Designing a nanobody against UPF0342 protein GX532_01655

A lone tyrosine, followed by an arginine and a nearby lysine, marks a largely helical site on the UPF0342 protein GX532_01655 from Bacillota. The binder is a nanobody (VHH), numbered sequentially rather than by an antibody scheme. All structures and binding outcomes here are computed predictions, not measurements.

Target sequence: MIYDQAHKLARAIRASSEYRDLKAAQKQLEKNEESQKVLHDFQAKQFEIQTLQMLGQEVSLEKKEEFEKMSEVLQFHPTVQDYLQAEYRMIKIMGDIQKIITDALGLDRFEVEE

Starting nanobody: QVQLVESGGGVVQTGDSLMLSCTVSGHTLSIHIAGWFRQTPRKQREFVAAISLSGGRTIYGNSVKGRFTVSRDNAKNMVYLRMNSLKPEDTAVYFCAVSELPVRLTEDEEEYDYWGQGTQVTVSS

Predicted starting complex, target first:
């Protein structure tokens, strides 16, 4: 029962416009090596900064400024922007699904009312 | 998580200037776009302004273009809205909002992930 429903959910996600847009963006990105490098550099810096935050460490002004400059470069790479937007929307769907499940099970009892 | 608090609202006269501030706290480096919206009586929420992570790109709603300026100070995690030449039509509750959507500016309120509680601006005739 549970796993049958999980498979139905997976099929619904694969049928979604969000999944289709992500796959389309991936295909366009695969055609351009320059755009692939821009994406990788941006995501690597993003990950570095997020890791410092998770560890409670301060992110230097220099590192913040470098990330801001990298983010401005993205305006010239529409295929990278399309991928990042599609990825963002997919992440939100997965987070919404997780929240539906945890709310139904009462696992977020410290959560503030919304 | 990410929390936003607006300040600087109040009652002013037609022609006055006012600056709103928005303090963004929590996991702020995942926040790329910041924007301002306003809610007038009897009306849907209206887009006011948005600014990119670096501050190098901005967009404005047509009714405020040329009068309002959005800015940000990432070192202080602050977003600002400077409002000049205020009119009675600018009377509204002003909301700061931020998005994790990377780099693409948007007027679409559905693409903003976190919202403040709002600050009232009232412009008298």
């Amino acid at each position: 029962m549970i796993y049958d429903q999980a498979h139905k959910l997976a099929r619904a996600i694969r049928a979604s416009s969000e999944y289709r847009d992500l796959k389309a963006a991936q295909k366009q990105l695969e055609k351009n090596e320059e755009s692939q490098k821009v994406l990788h550099d941006f995501q690597a810096k993003q990950f570095e900064i997020q890791t410092l935050q998770m560890l409670g460490q301060e992110v230097s002004l220099e590192k913040k400024e470098e990330f801001e400059k990298m983010s401005e470069v993205l305006q010239f790479h529409p295929t990278v922007q399309d991928y990042l937007q599609a990825e963002y929307r997919m992440i939100k769907i997965m987070g919404d699904i997780q929240k539906i499940i945890t709310d139904a099970l009462g696992l977020d009892r410290f959560e503030v009312e919304e | 998580q990410v929390q936003l608090v607006e300040s600087g609202g109040g009652v002013v006269q037609t022609g006055d200037s006012l600056m709103l501030s928005c303090t963004v706290s929590g996991h702020t480096l995942s926040i790329h776009i910041a924007g301002w919206f306003r809610q007038t009586p009897r009306k849907q929420r209206e887009f006011v302004a948005a600014i990119s992570l670096s501050g190098g790109r901005t967009i404005y709603g047509n009714s405020v273009k040329g009068r309002f300026t959005v800015s940000r100070d990432n070192a202080k995690n602050m977003v600002y809205l400077r409002m000049n030449s205020l009119k009675p039509e600018d009377t509204a509750v002003y909301f700061c909002a931020v998005s994790e959507l990377p780099v693409r500016l948007t007027e679409d309120e559905e693409e903003y992930d976190y919202w403040g509680q709002g600050t009232q601006v009232t412009v008298s005739s």

At the start, the binder's CDR3 loop lies against that tyrosine, Tyr88, and forms salt bridges with the target's Asp82, Arg89 and Lys92. CDR1 reaches target Ile49, Gln53, Val59, Lys64 and Phe67, while CDR2 meets Phe67, Glu68, Glu72 and Gln75. Every substitution is in the binder, and each variant is built on and compared with the running best.

1. What does Leu105Pro/Thr106Ser/Glu111Asp do in CDR3? Result: the combination is predicted to be neutral and is not kept. Positions 105 and 106 make no lasting target contact before or after. The shorter Asp111 preserves the salt bridge to target Arg89, and both its backbone and binder Ser99 gain hydrogen bonds to target Tyr88, without a net benefit.

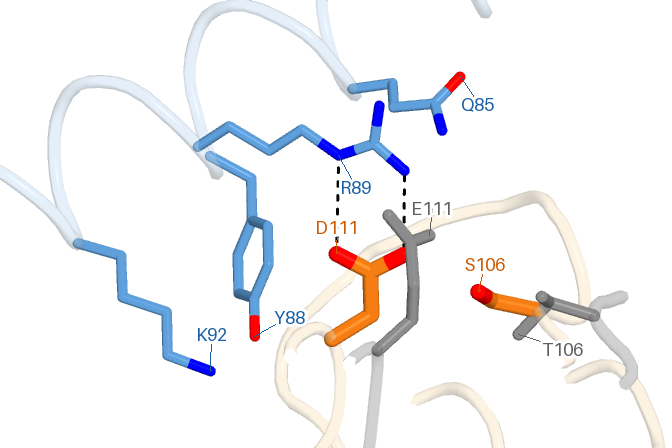
Glu111Asp and Thr106Ser with target Tyr88 and Arg89, showing old side chains in gray, new ones in orange and target residues in blue. These views use one predicted model apiece and draw its polar contacts as dashes; the text follows the consensus of the predictions, so the two can differ.

2. How does Pro102Phe fare in CDR3? Result: the variant is expected to be a much weaker binder. Proline rests against target Leu84, whereas phenylalanine leaves no reliable placement of the nanobody. Proline's compact ring restrains the backbone, so the loop may depend on its shape.

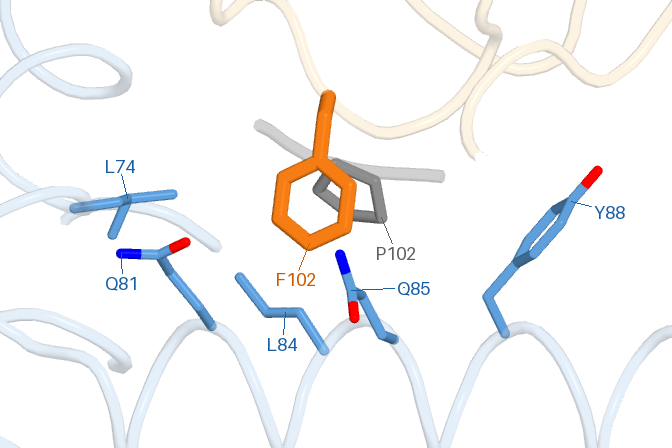
Pro102Phe with target Leu74, Leu84 and Tyr88.

3. What follows from Gly56Met in CDR2? Result: it comes out far behind in the prediction. Glycine only grazes target Glu72, and with methionine the binding arrangement becomes uncertain. The loop may lack room for a side chain, or need a backbone bend that glycine adopts easily.

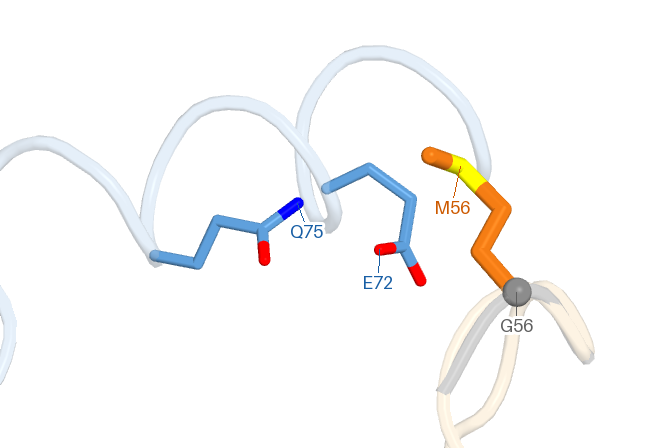
Gly56Met, laid onto the earlier design's pose, with target Glu72 and Gln75.

4. What is the effect of Ser52Thr in CDR2? Result: the prediction is about level, so the starting design stays. Serine brushes target Glu72, and threonine has no stable contact. Binder Leu53 leaves target Phe67 and Glu68, and framework Asn74 loses its hydrogen bond to Glu68, while binder Glu111 gains packing on target Tyr88.

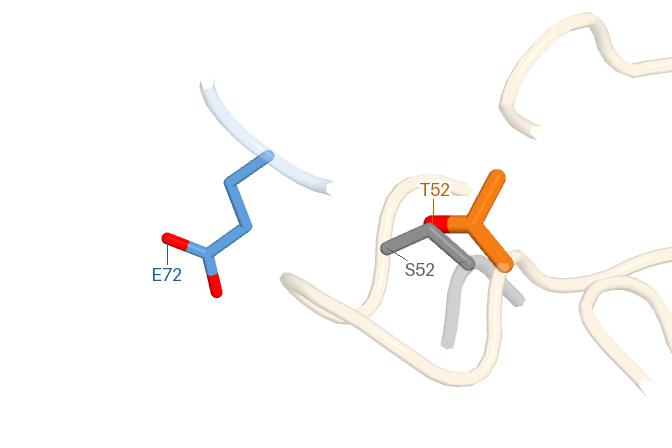
Ser52Thr with target Glu72.

5. How does Leu101Met compare in CDR3? Result: it is predicted to be beneficial and becomes the running best. Both side chains lie against target Gln85 and Tyr88, but unbranched, flexible methionine may fit them more closely. Binder Arg104 also gains a hydrogen bond to target Gln81.

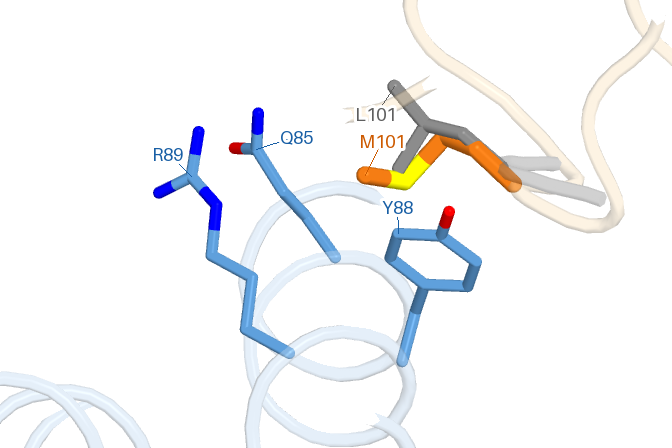
Leu101Met with target Gln85, Tyr88 and Arg89.

6. What does Glu111Asp do alone in CDR3? Result: the substitution is predicted to be neutral and is set aside. Either acid pairs with target Arg89 and makes a backbone hydrogen bond to Tyr88, suggesting that side-chain length matters little. Binder Arg104 loses its bond to target Gln81.

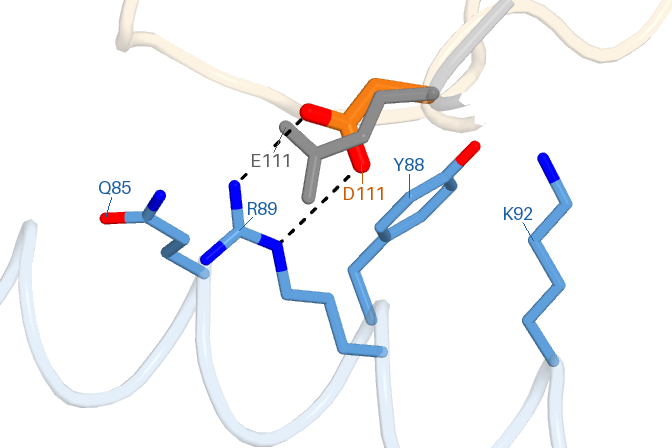
Glu111Asp with target Tyr88, Arg89 and Lys92.

7. Where does Gly55Tyr in CDR2 lead? Result: the variant is expected to be a weaker binder. Glycine has no persistent contact, while tyrosine reaches target Gln75 and binder Ser54 gains target Ser71. However, binder Leu53 lets go of target Phe67 and Glu68, so the ring seems to shift the loop.

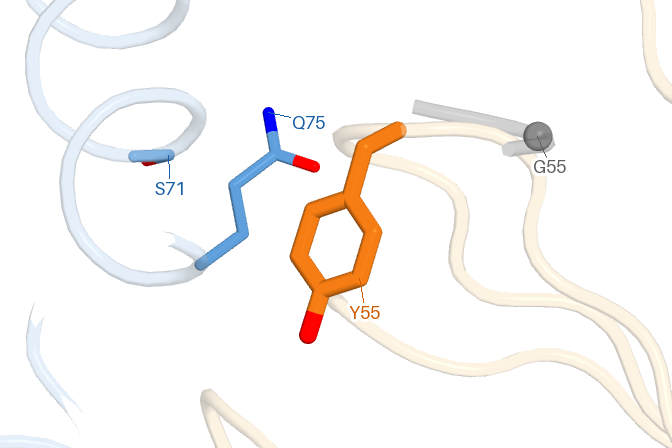
Gly55Tyr, with the old binder laid onto the new pose, beside target Ser71 and Gln75.

8. What happens with Pro102Leu in CDR3? Result: it is predicted to be strongly deleterious. In the running best, proline touches target Phe42 and Leu84; leucine lies against Gln85 and Tyr88 instead. Binder His32 and Val103 pick up Phe42, but binder Glu100 loses Tyr88, Met101 loses Gln85 and Leu29 loses Gln53. Hydrophobicity alone apparently cannot keep the loop in position.

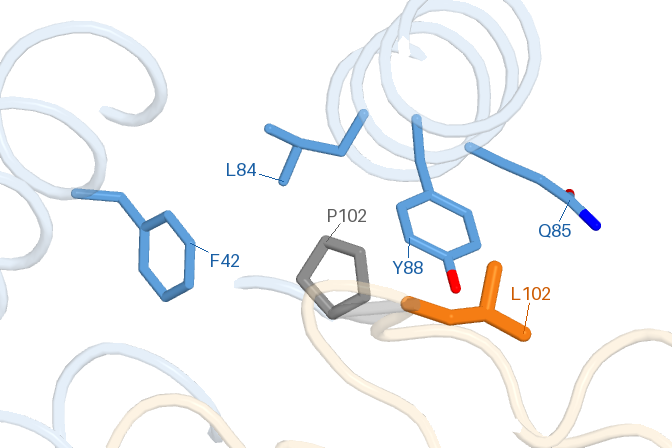
Pro102Leu with target Phe42, Leu84, Gln85 and Tyr88.

9. How does the prediction respond to Asp113Lys in CDR3? Result: a much weaker binder is expected. Aspartate packs against and hydrogen-bonds to target Tyr88 and forms a salt bridge with Lys92. Lysine keeps only a faint touch on Tyr88, and its positive charge probably repels Lys92. The bond from binder Arg104 to target Gln81 also disappears.

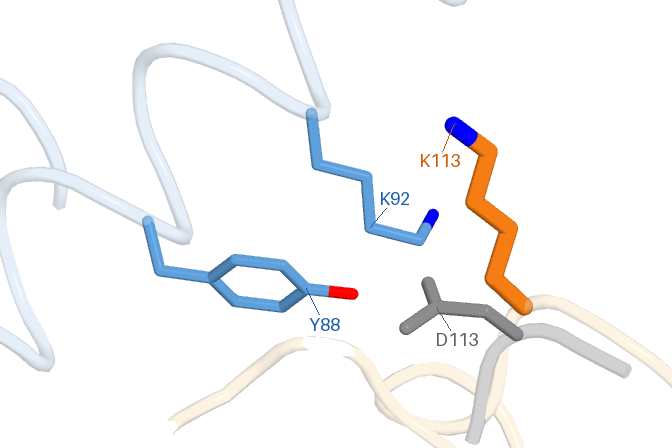
Asp113Lys with target Tyr88 and Lys92.

10. What comes of Leu53Phe/Gly56Asp/Arg104Ile across CDR2 and CDR3? Result: the variant falls far behind in the prediction. No dependable bound arrangement emerges. Leu53 normally covers target Phe67 and Glu68, Gly56 skims Glu72, and Arg104 engages Gln81, Asp82 and Gln85. Isoleucine cannot make arginine's polar bonds, and Asp56 could repel Glu72, but the blame cannot be divided.

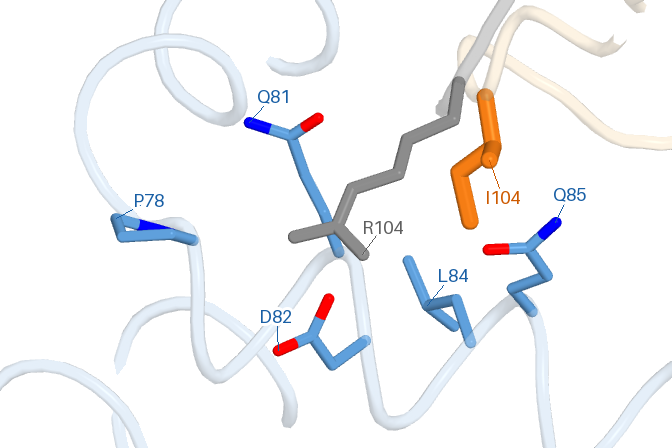
Arg104Ile with target Gln81, Asp82 and Gln85.

11. How does Glu100Gly/Met101Leu/Glu111Asp perform in CDR3? Result: the set is predicted to be deleterious. Glycine gives up most of glutamate's packing against target Tyr88. Leu101 still meets target Gln85 and Tyr88, and Asp111 keeps Arg89 but lacks the backbone bond to Tyr88. Undoing variant 5 plausibly contributes, so the cost of glycine is unclear.

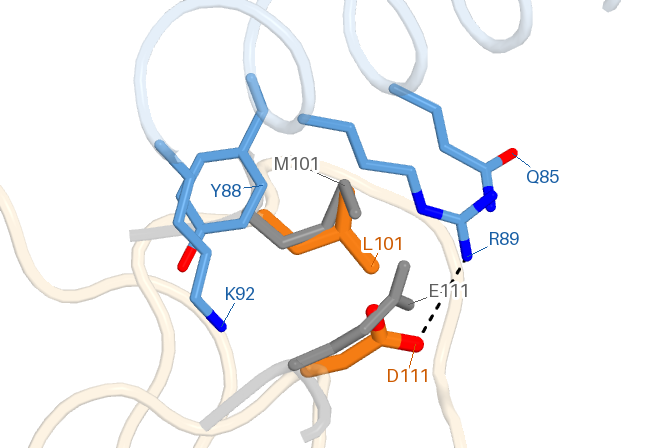
Met101Leu and Glu111Asp with target Gln85, Tyr88 and Arg89.

12. What does Glu100Ser change in CDR3? Result: it comes out far behind in the prediction. Like glycine, serine hardly reaches target Tyr88, suggesting that glutamate's length is useful against the ring. Binder Arg57 gains a salt bridge to target Glu72, while binder Asn74 loses packing against target Glu68.

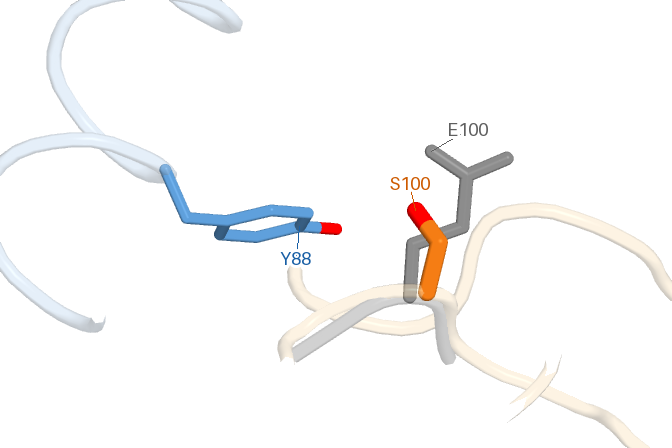
Glu100Ser with target Tyr88.

13. How does Pro102Tyr fare in CDR3? Result: the variant is expected to be a weaker binder. Tyrosine retains proline's contacts with target Phe42 and Leu84 and adds Leu74, so contacts do not explain the loss. All three replacements remove proline's backbone restraint, which may be their shared drawback.

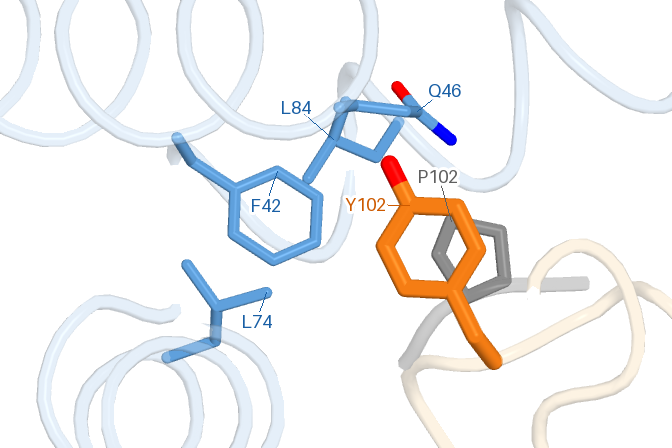
Pro102Tyr with target Phe42, Leu74 and Leu84.

14. What follows from Ser30Asn/Val103Ser/Glu111Asp across CDR1 and CDR3? Result: the variant comes out ahead in the prediction and becomes the running best. Ser30 only brushes target Gln50, whereas Asn30 hydrogen-bonds to Gln53. Val103 lies against target Leu74, Gln81 and Leu84; Ser103 keeps Gln81 and bonds to its backbone. Asp111 holds target Arg89 and adds packing on Tyr88. Binder Gly55 and Tyr112 gain backbone bonds to target Glu72 and Lys92, respectively, though binder Leu53 and Asn74 lose packing. The new hydrogen bonds may help, but no single substitution can be credited.

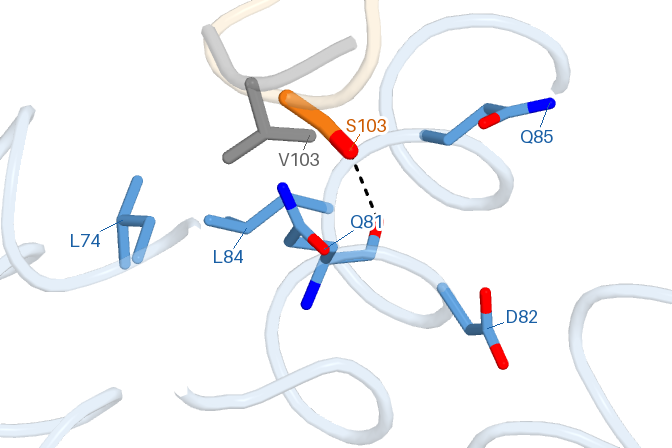
Val103Ser with target Leu74, Gln81 and Leu84.

15. What is the effect of Asn30Lys in CDR1? Result: a stronger binder is expected, and it takes over as the running best. Lysine trades asparagine's bond to target Gln53 for packing along Gln50. The backbone of binder Leu29 now bonds to Gln53, binder His32 bonds to target Gln46, and binder Leu53 regains target Phe67. Although the Gly55 bond and some Ser103 packing are lost, the long side chain may seat CDR1 better among these glutamines.

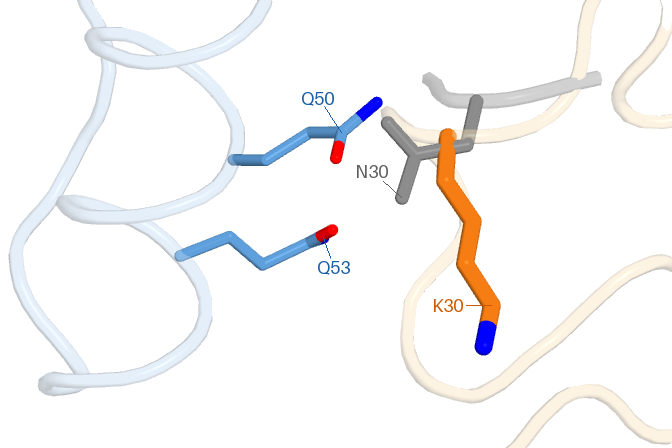
Asn30Lys with target Gln50 and Gln53.

16. What does Gly55Tyr in CDR2 do in this background? Result: it is predicted to be strongly deleterious. Tyrosine touches target Glu72 and Gln75 where glycine makes no lasting contact, and binder Ser103 regains packing on target Gln81. Yet binder Leu29 loses target Gln53, and Lys30 loses Gln50. As in variant 7, a local gain seems to unsettle contacts elsewhere.

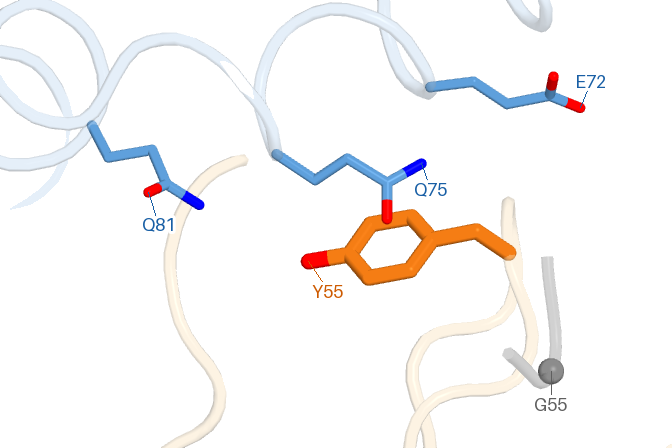
Gly55Tyr, with the old binder laid onto the new pose, beside target Glu72 and Gln75.

The best design overall is variant 15, which differs from the start by Ser30Lys/Leu101Met/Val103Ser/Glu111Asp. It is expected to be a much stronger binder, and its interface is modelled with confidence.

Final nanobody: QVQLVESGGGVVQTGDSLMLSCTVSGHTLKIHIAGWFRQTPRKQREFVAAISLSGGRTIYGNSVKGRFTVSRDNAKNMVYLRMNSLKPEDTAVYFCAVSEMPSRLTEDEEDYDYWGQGTQVTVSS

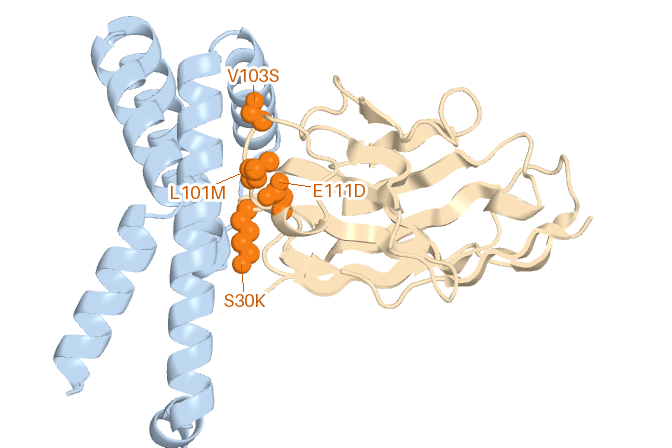
The final complex, with the target in pale blue, the binder in pale orange and side chains that differ from the start as orange spheres.

The predictions favor a binder that surrounds target Tyr88 and complements the charges nearby. In CDR3, that means a long Glu100, a flexible Met101, either acid at 111 for target Arg89, and Asp113 for target Tyr88 and Lys92. Pro102 is preferred against target Phe42 and Leu84. Ser103 and Arg104 supply polar partners for target Gln81 and Asp82, though neither position is tested alone.

In CDR1, the predictions favor Lys30 along target Gln50, beside the unvaried Leu29 and His32, which cover target Ile49, Val59, Phe42 and Phe67. In CDR2, the best design keeps Leu53 against target Phe67 and Glu68 and Ser54 bonded to Glu72. The changes to avoid, as modelled, are bulky side chains at Gly55 or Gly56, replacing Pro102, shortening Glu100 and placing a positive charge at 113.